The starting design is a nanobody (VHH) that sits along an exposed strand of its target, a putative pre-16S rRNA nuclease from the Parcubacteria group. All structures and binding effects described here are inferred by computation, and none has been measured.

Target: MRYLGIDYGTHRIGIALSDEIGEFAYPYIVLENKGIARATETIANICKKEMVGVVVVGESLDYEGKANLVEKEIKQFAGELGEKTDALIEFENESMTSIEAERTQGKNKMLDSSAAALILKYYLEKQKSKS

Starting design: EVQLVESGGGLVQPGGSLRLSCAASGRTSSNNSMGWYRQAPGKGRELVAGITSTIGLTGYADSVKGRFTISRDNAKNTLYLQMNSLRPEDTAVYYCAFGLIAVDDFLEEDFDYWGQGTLVTVSS

Backbone model:
Amino acid sequence: MRYLGIDYGTHRIGIALSDEIGEFAYPYIVLENKGIARATETIANICKKEMVGVVVVGESLDYEGKANLVEKEIKQFAGELGEKTDALIEFENESMTSIEAERTQGKNKMLDSSAAALILKYYLEKQKSKS
Amino acid sequence: EVQLVESGGGLVQPGGSLRLSCAASGRTSSNNSMGWYRQAPGKGRELVAGITSTIGLTGYADSVKGRFTISRDNAKNTLYLQMNSLRPEDTAVYYCAFGLIAVDDFLEEDFDYWGQGTLVTVSS
Repeated sequence: MRYLGIDYGTHRIGIALSDEIGEFAYPYIVLENKGIARATETIANICKKEMVGVVVVGESLDYEGKANLVEKEIKQFAGELGEKTDALIEFENESMTSIEAERTQGKNKMLDSSAAALILKYYLEKQKSKS
Repeated sequence: EVQLVESGGGLVQPGGSLRLSCAASGRTSSNNSMGWYRQAPGKGRELVAGITSTIGLTGYADSVKGRFTISRDNAKNTLYLQMNSLRPEDTAVYYCAFGLIAVDDFLEEDFDYWGQGTLVTVSS
């Protein structure tokens, strides 16, 4: 089963994919956010082409003033994506503090697709420990 | 490292056509972006066109839409720019650019490697 990771942003959306059995996550593409309808259409087409079974969307818990606006947009995005694909929509929020620390502490700033890959990686590691 | 070698620049009359090529070699990624930027004398560098590797998303500057076509040959790692209906304002040094990640807005900051440039002059 292939997984797709999403780092949603108001300007850019980072996308990651897993291998066919959900063992590794890798950066795939960064999309310009031209609106939720267009973004979800593009992502749904990727899900169909790559036979994605689960989409993992990152949630930000670190932005008190911005979190409410971005969180609403993330939920609207996920809802619209769920209408356009048969893939199960899951959220990853427990690892976002760690992902954000990696973004600020690394020698180079992390790209949105690399953040999506980390979101997916942490989700997959948790799934393996539950099985 | 990626090395980029442009070719195909030259002098052409207004209304003419040119085809630019850019051969990429070295360590690449499977999901990448390539693009053409240009810089006219005394002006900043601007996007002309971009294309992603796997899903082939393209983007064009408004000034070249309908006249220029970007394409790539993934087997040869070669990028092309077909430039038709050339105008004097298209005169610039054209740079090939390669980004290790795929982006569909082709921002300059997302390109990691740049060619030396090829001059295109559109003049009678």

Numbering is sequential along each chain, with no antibody scheme applied. In CDR3, A102 and D104 form backbone hydrogen bonds with target V30, and D104 also bonds to the backbone of target E32. Binder D105 and D110 form salt bridges with target R12, while binder V103 rests on target V30. In CDR2, I55 lies against target I29 and I46, and in CDR1, N31 meets target Y28. This design is the first template, and any candidate that improves on the template replaces it.

The first candidate, N31I/L107P, comes out far behind in the prediction. In the template, binder N31 lies against target Y28 and binder L107 grazes target R12, but the candidate cannot be placed reliably. Losing the polar amide or constraining CDR3 with proline could each be responsible.

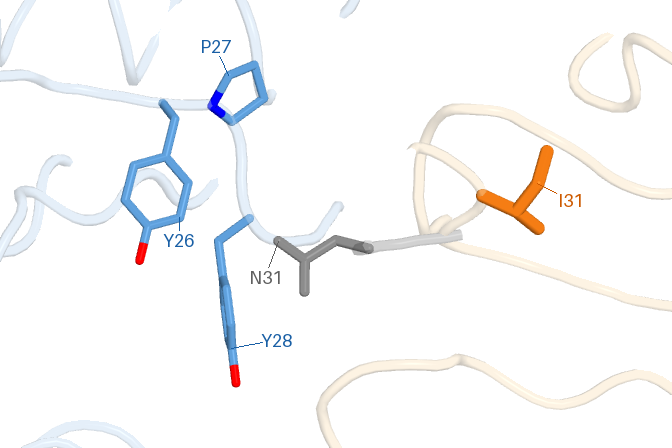
N31I near target Y26, P27 and Y28, with the variant laid onto the earlier design's pose (old side chain gray, new one orange, target residues blue). In every panel, a dashed line is a polar contact in that particular model; the discussion ignores those that don't recur across predictions.

F106L is predicted to be deleterious. This CDR3 phenylalanine has no lasting contact with the target, yet the leucine version yields no dependable binding mode. The contacts do not explain this, although the ring may support the loop's shape.

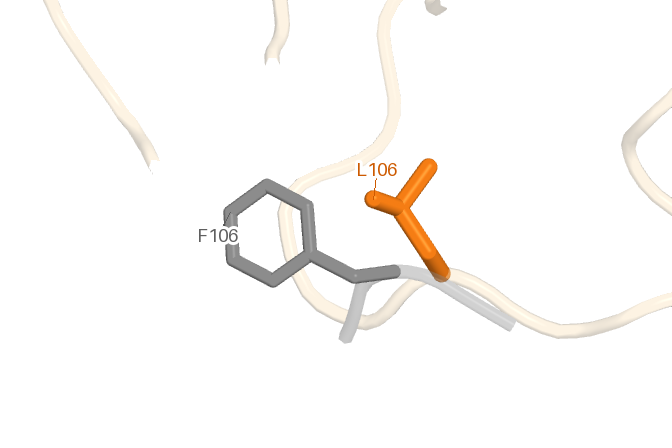
F106L, with no target residue close enough to be drawn.

V103Y is favored by the calculation. Valine touches only target V30, whereas tyrosine covers both V30 and R12. An aromatic ring can lie along an arginine side chain, which plausibly accounts for the gain. Elsewhere, binder T52 gains contact with target I29, and binder I101 loses its contact with target L111. This candidate becomes the template.

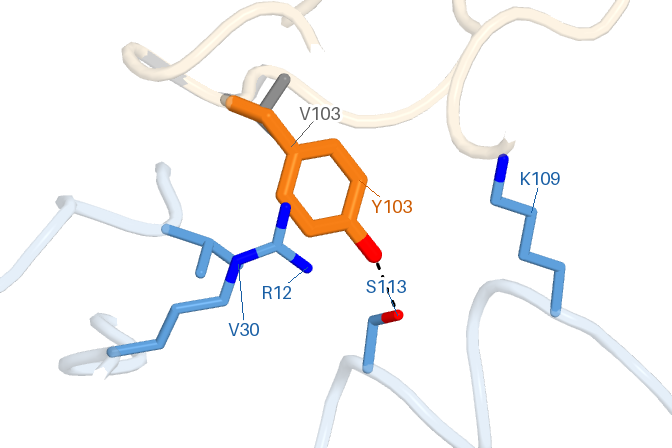
V103Y with target R12, V30, K109 and S113.

D105Q is expected to hurt. Glutamine stays against target E32 and removes the like-charge pairing there, but gives up the salt bridge to target R12. That attraction appears to outweigh the repulsion. Binder T52 and T54 also lose their contacts, while binder S29 picks up target M110.

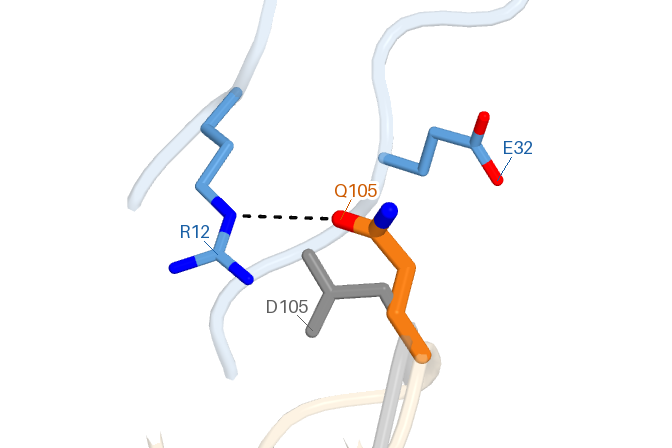
D105Q with target R12 and E32.

The D105Q/D110S candidate is much less likely to bind, by the model. Q105 hydrogen-bonds to target E32, but S110 makes no persistent contact, and neither position retains its salt bridge to target R12. The setback exceeds that of D105Q alone, suggesting that D110 makes its own contribution.

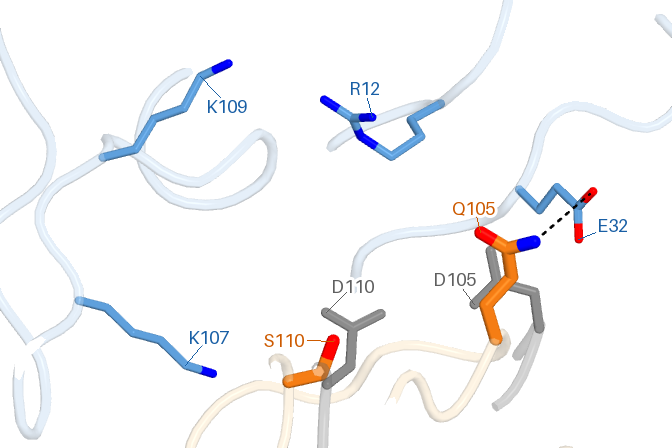
The D105Q/D110S candidate with target R12, E32, K107 and K109.

The calculation strongly disfavors T54I. In the template, this CDR2 threonine rests on target Y28, and its backbone hydrogen-bonds to target K49. Isoleucine only brushes these residues, so the larger, nonpolar side chain seems to fit poorly. Binder T52 also leaves target I29, and a new bond from binder N31 to the backbone of target Y28 does not compensate.

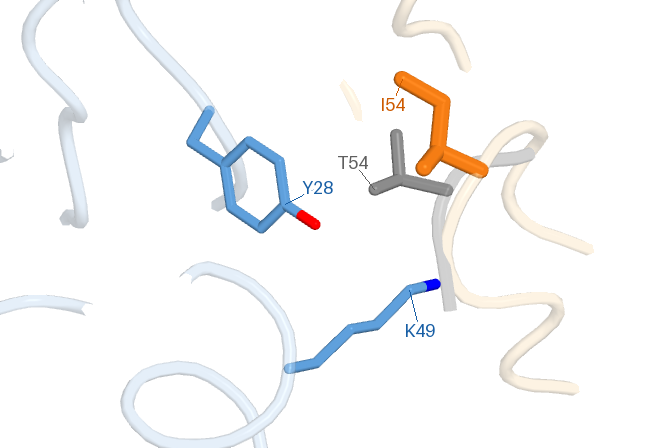
T54I with target Y28 and K49.

Combined as T54I/D105Q, these substitutions fall far behind the template in the prediction. They alter both the CDR2 contact with target Y28 and K49 and the CDR3 salt bridge to target R12. No trustworthy placement emerges, consistent with the predicted cost of each alone.

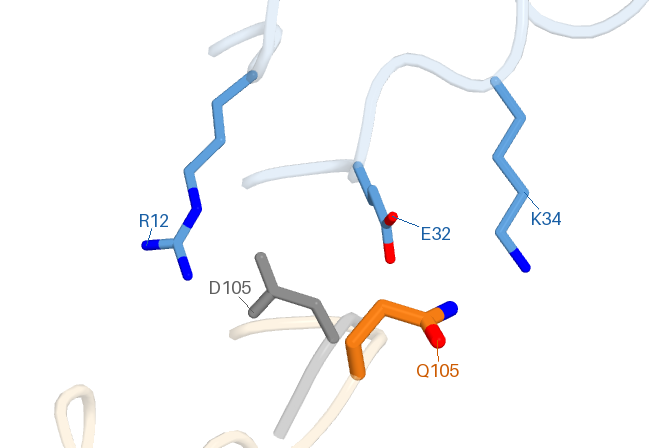
D105Q in the T54I/D105Q candidate, with target R12, E32 and K34.

A102W is predicted to be strongly deleterious. The binder's alanine sits against target I29 while its backbone pairs with target V30, and with tryptophan the model finds no convincing arrangement. A bulky indole probably leaves too little room for the backbones to meet.

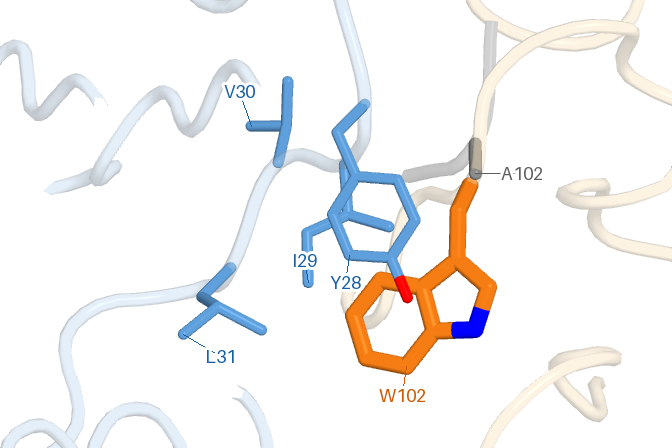
A102W with target Y28, I29, V30 and L31.

I55L/E109R comes out ahead in the prediction. Binder L55 keeps the isoleucine's contacts with target I29 and I46 and adds Y28 and K49, although the backbone bond from binder T54 to K49 is lost. Binder E109 has no stable contact, and R109 merely brings a like charge near target R12. Broader hydrophobic coverage by leucine is the more apparent explanation, but the substitutions are not tested separately. Both join V103Y in the template.

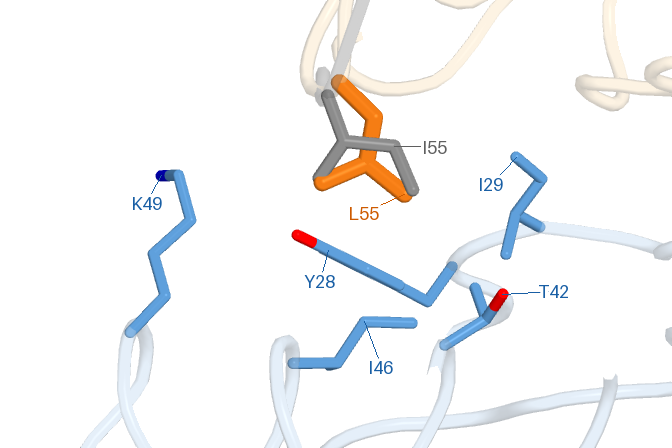
I55L with target Y28, I29, T42, I46 and K49.

On the new template, T54I is expected to hurt. Threonine's contact with target Y28 again gives way to glancing contacts with Y28 and K49, and binder N31 again bonds to the Y28 backbone. This template already lacks the backbone bond to K49, which points to the fit of the side chain itself.

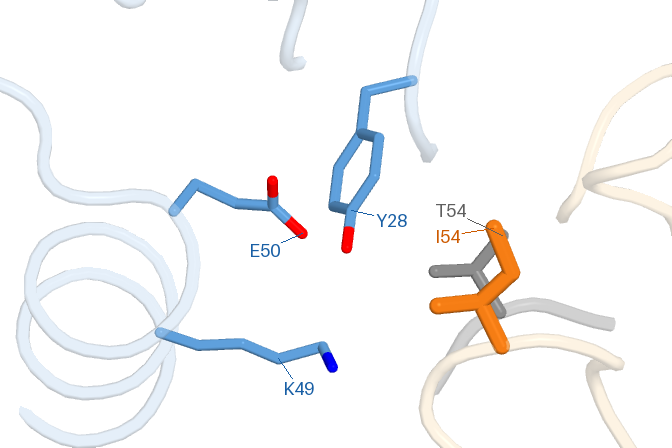
T54I with target Y28, K49 and E50.

G56D/D105Q is disfavored by the calculation. Neither glycine nor aspartate at CDR2 position 56 engages the target consistently. Q105 again forfeits the salt bridge to target R12, and binder L55 loses target K49. The result resembles that of D105Q alone on the earlier template, leaving the effect of G56D unclear.

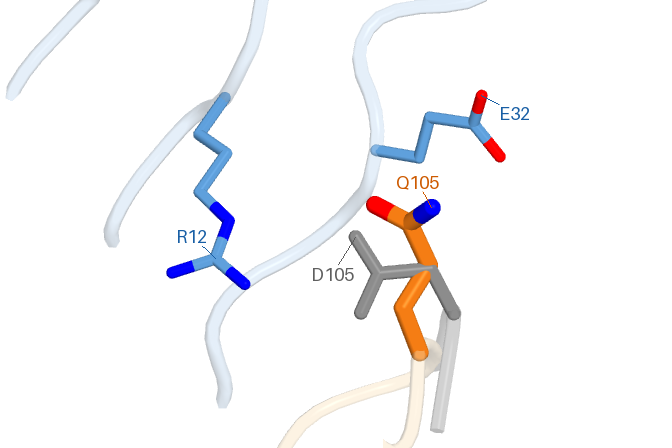
D105Q in the G56D/D105Q candidate, with target R12 and E32.

With Y103I, the nanobody is less likely to bind, by the model. Like the original valine, isoleucine touches target V30 but misses R12, supporting the inference that the ring's reach matters. Binder N31 also trades its packing against target Y28 for a hydrogen bond to that residue's backbone.

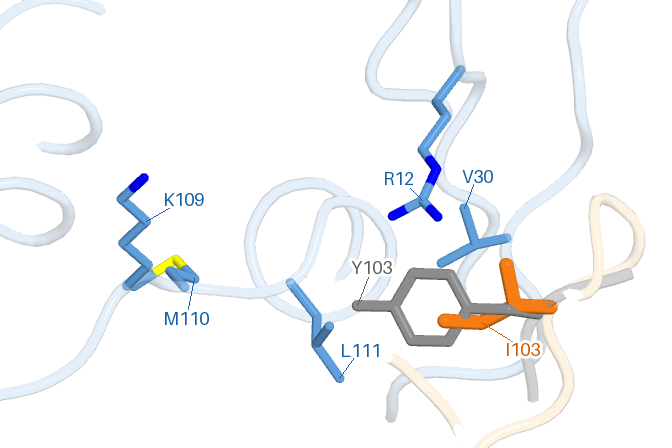
Y103I with target R12, V30, K109, M110 and L111.

The prediction puts L55I/D105Q far behind the template. Binder I55 keeps target Y28 and I29 but loses I46 and K49, while Q105 lacks the salt bridge to target R12. Binder N31 and T54 both come away from target Y28. The large drop fits a preference for leucine at 55, though D105Q prevents a clean attribution.

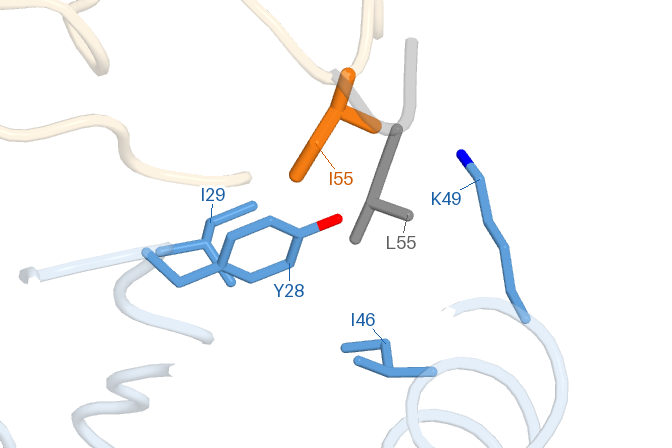
L55I with target Y28, I29, I46 and K49.

D112N is predicted to be deleterious. Neither side chain at this CDR3 position holds a contact with the target, so the interface offers no direct explanation. An effect on loop shape or overall charge is possible.

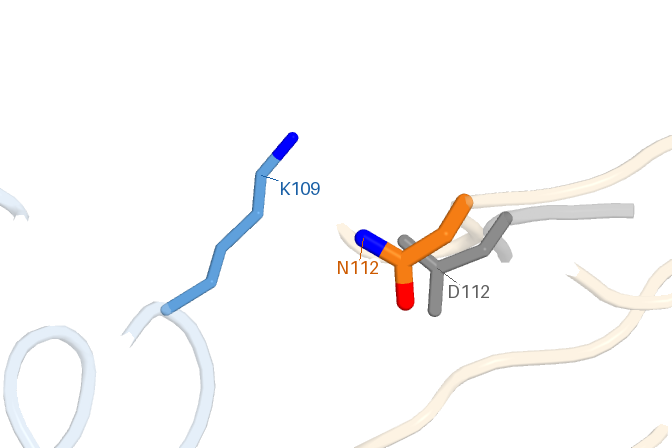
D112N with target K109.

L107W is strongly disfavored by the calculation. The binder's leucine only skims target R12, and tryptophan makes no sustained contact. However, binder Y103 and D110 both lose R12, and binder L55 loses target K49. Tryptophan may distort CDR3, as proline may have done at the same position.

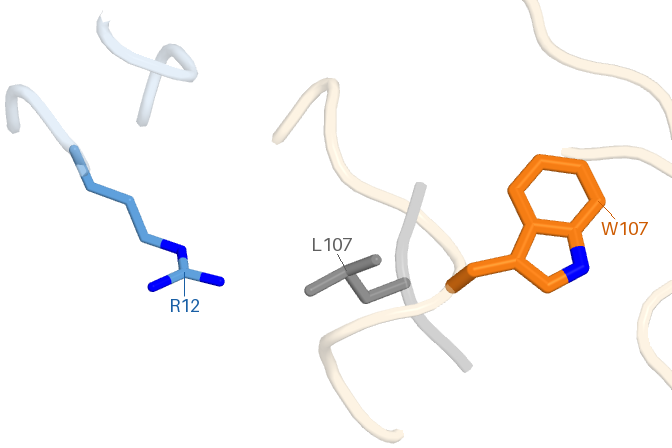
L107W with target R12.

The best design overall carries I55L/V103Y/E109R. It comes out far ahead of the starting design in the prediction, with moderate confidence in its modelled interface.

Final design: EVQLVESGGGLVQPGGSLRLSCAASGRTSSNNSMGWYRQAPGKGRELVAGITSTLGLTGYADSVKGRFTISRDNAKNTLYLQMNSLRPEDTAVYYCAFGLIAYDDFLERDFDYWGQGTLVTVSS

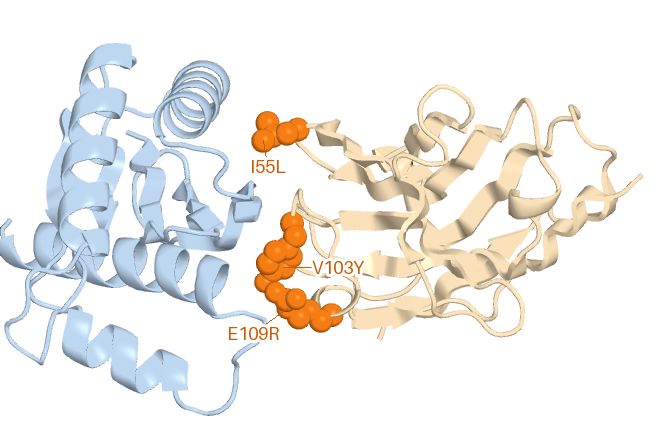
The final complex, with the target pale blue, the binder pale orange and the side chains that differ from the start as orange spheres.

For this target, the predictions favor a CDR3 whose backbone pairs with target V30 through positions 102 and 104, with a small side chain at 102. They favor surrounding target R12 with an aromatic ring at binder position 103 and acidic side chains at 105 and 110, even though D105 lies near target E32. In CDR2, they favor threonine over isoleucine at 54, beside target Y28, and a hydrophobic residue at 55 that spans target Y28, I29, I46 and K49. Leucine serves there, although its predicted benefit is not separated from that of R109.

The calculations argue against bulk at 102, branched aliphatic side chains at 103 and neutralizing the partners of target R12. They also favor retaining binder F106, L107 and D112, where substitutions are predicted to hurt even though these residues make little or no direct contact.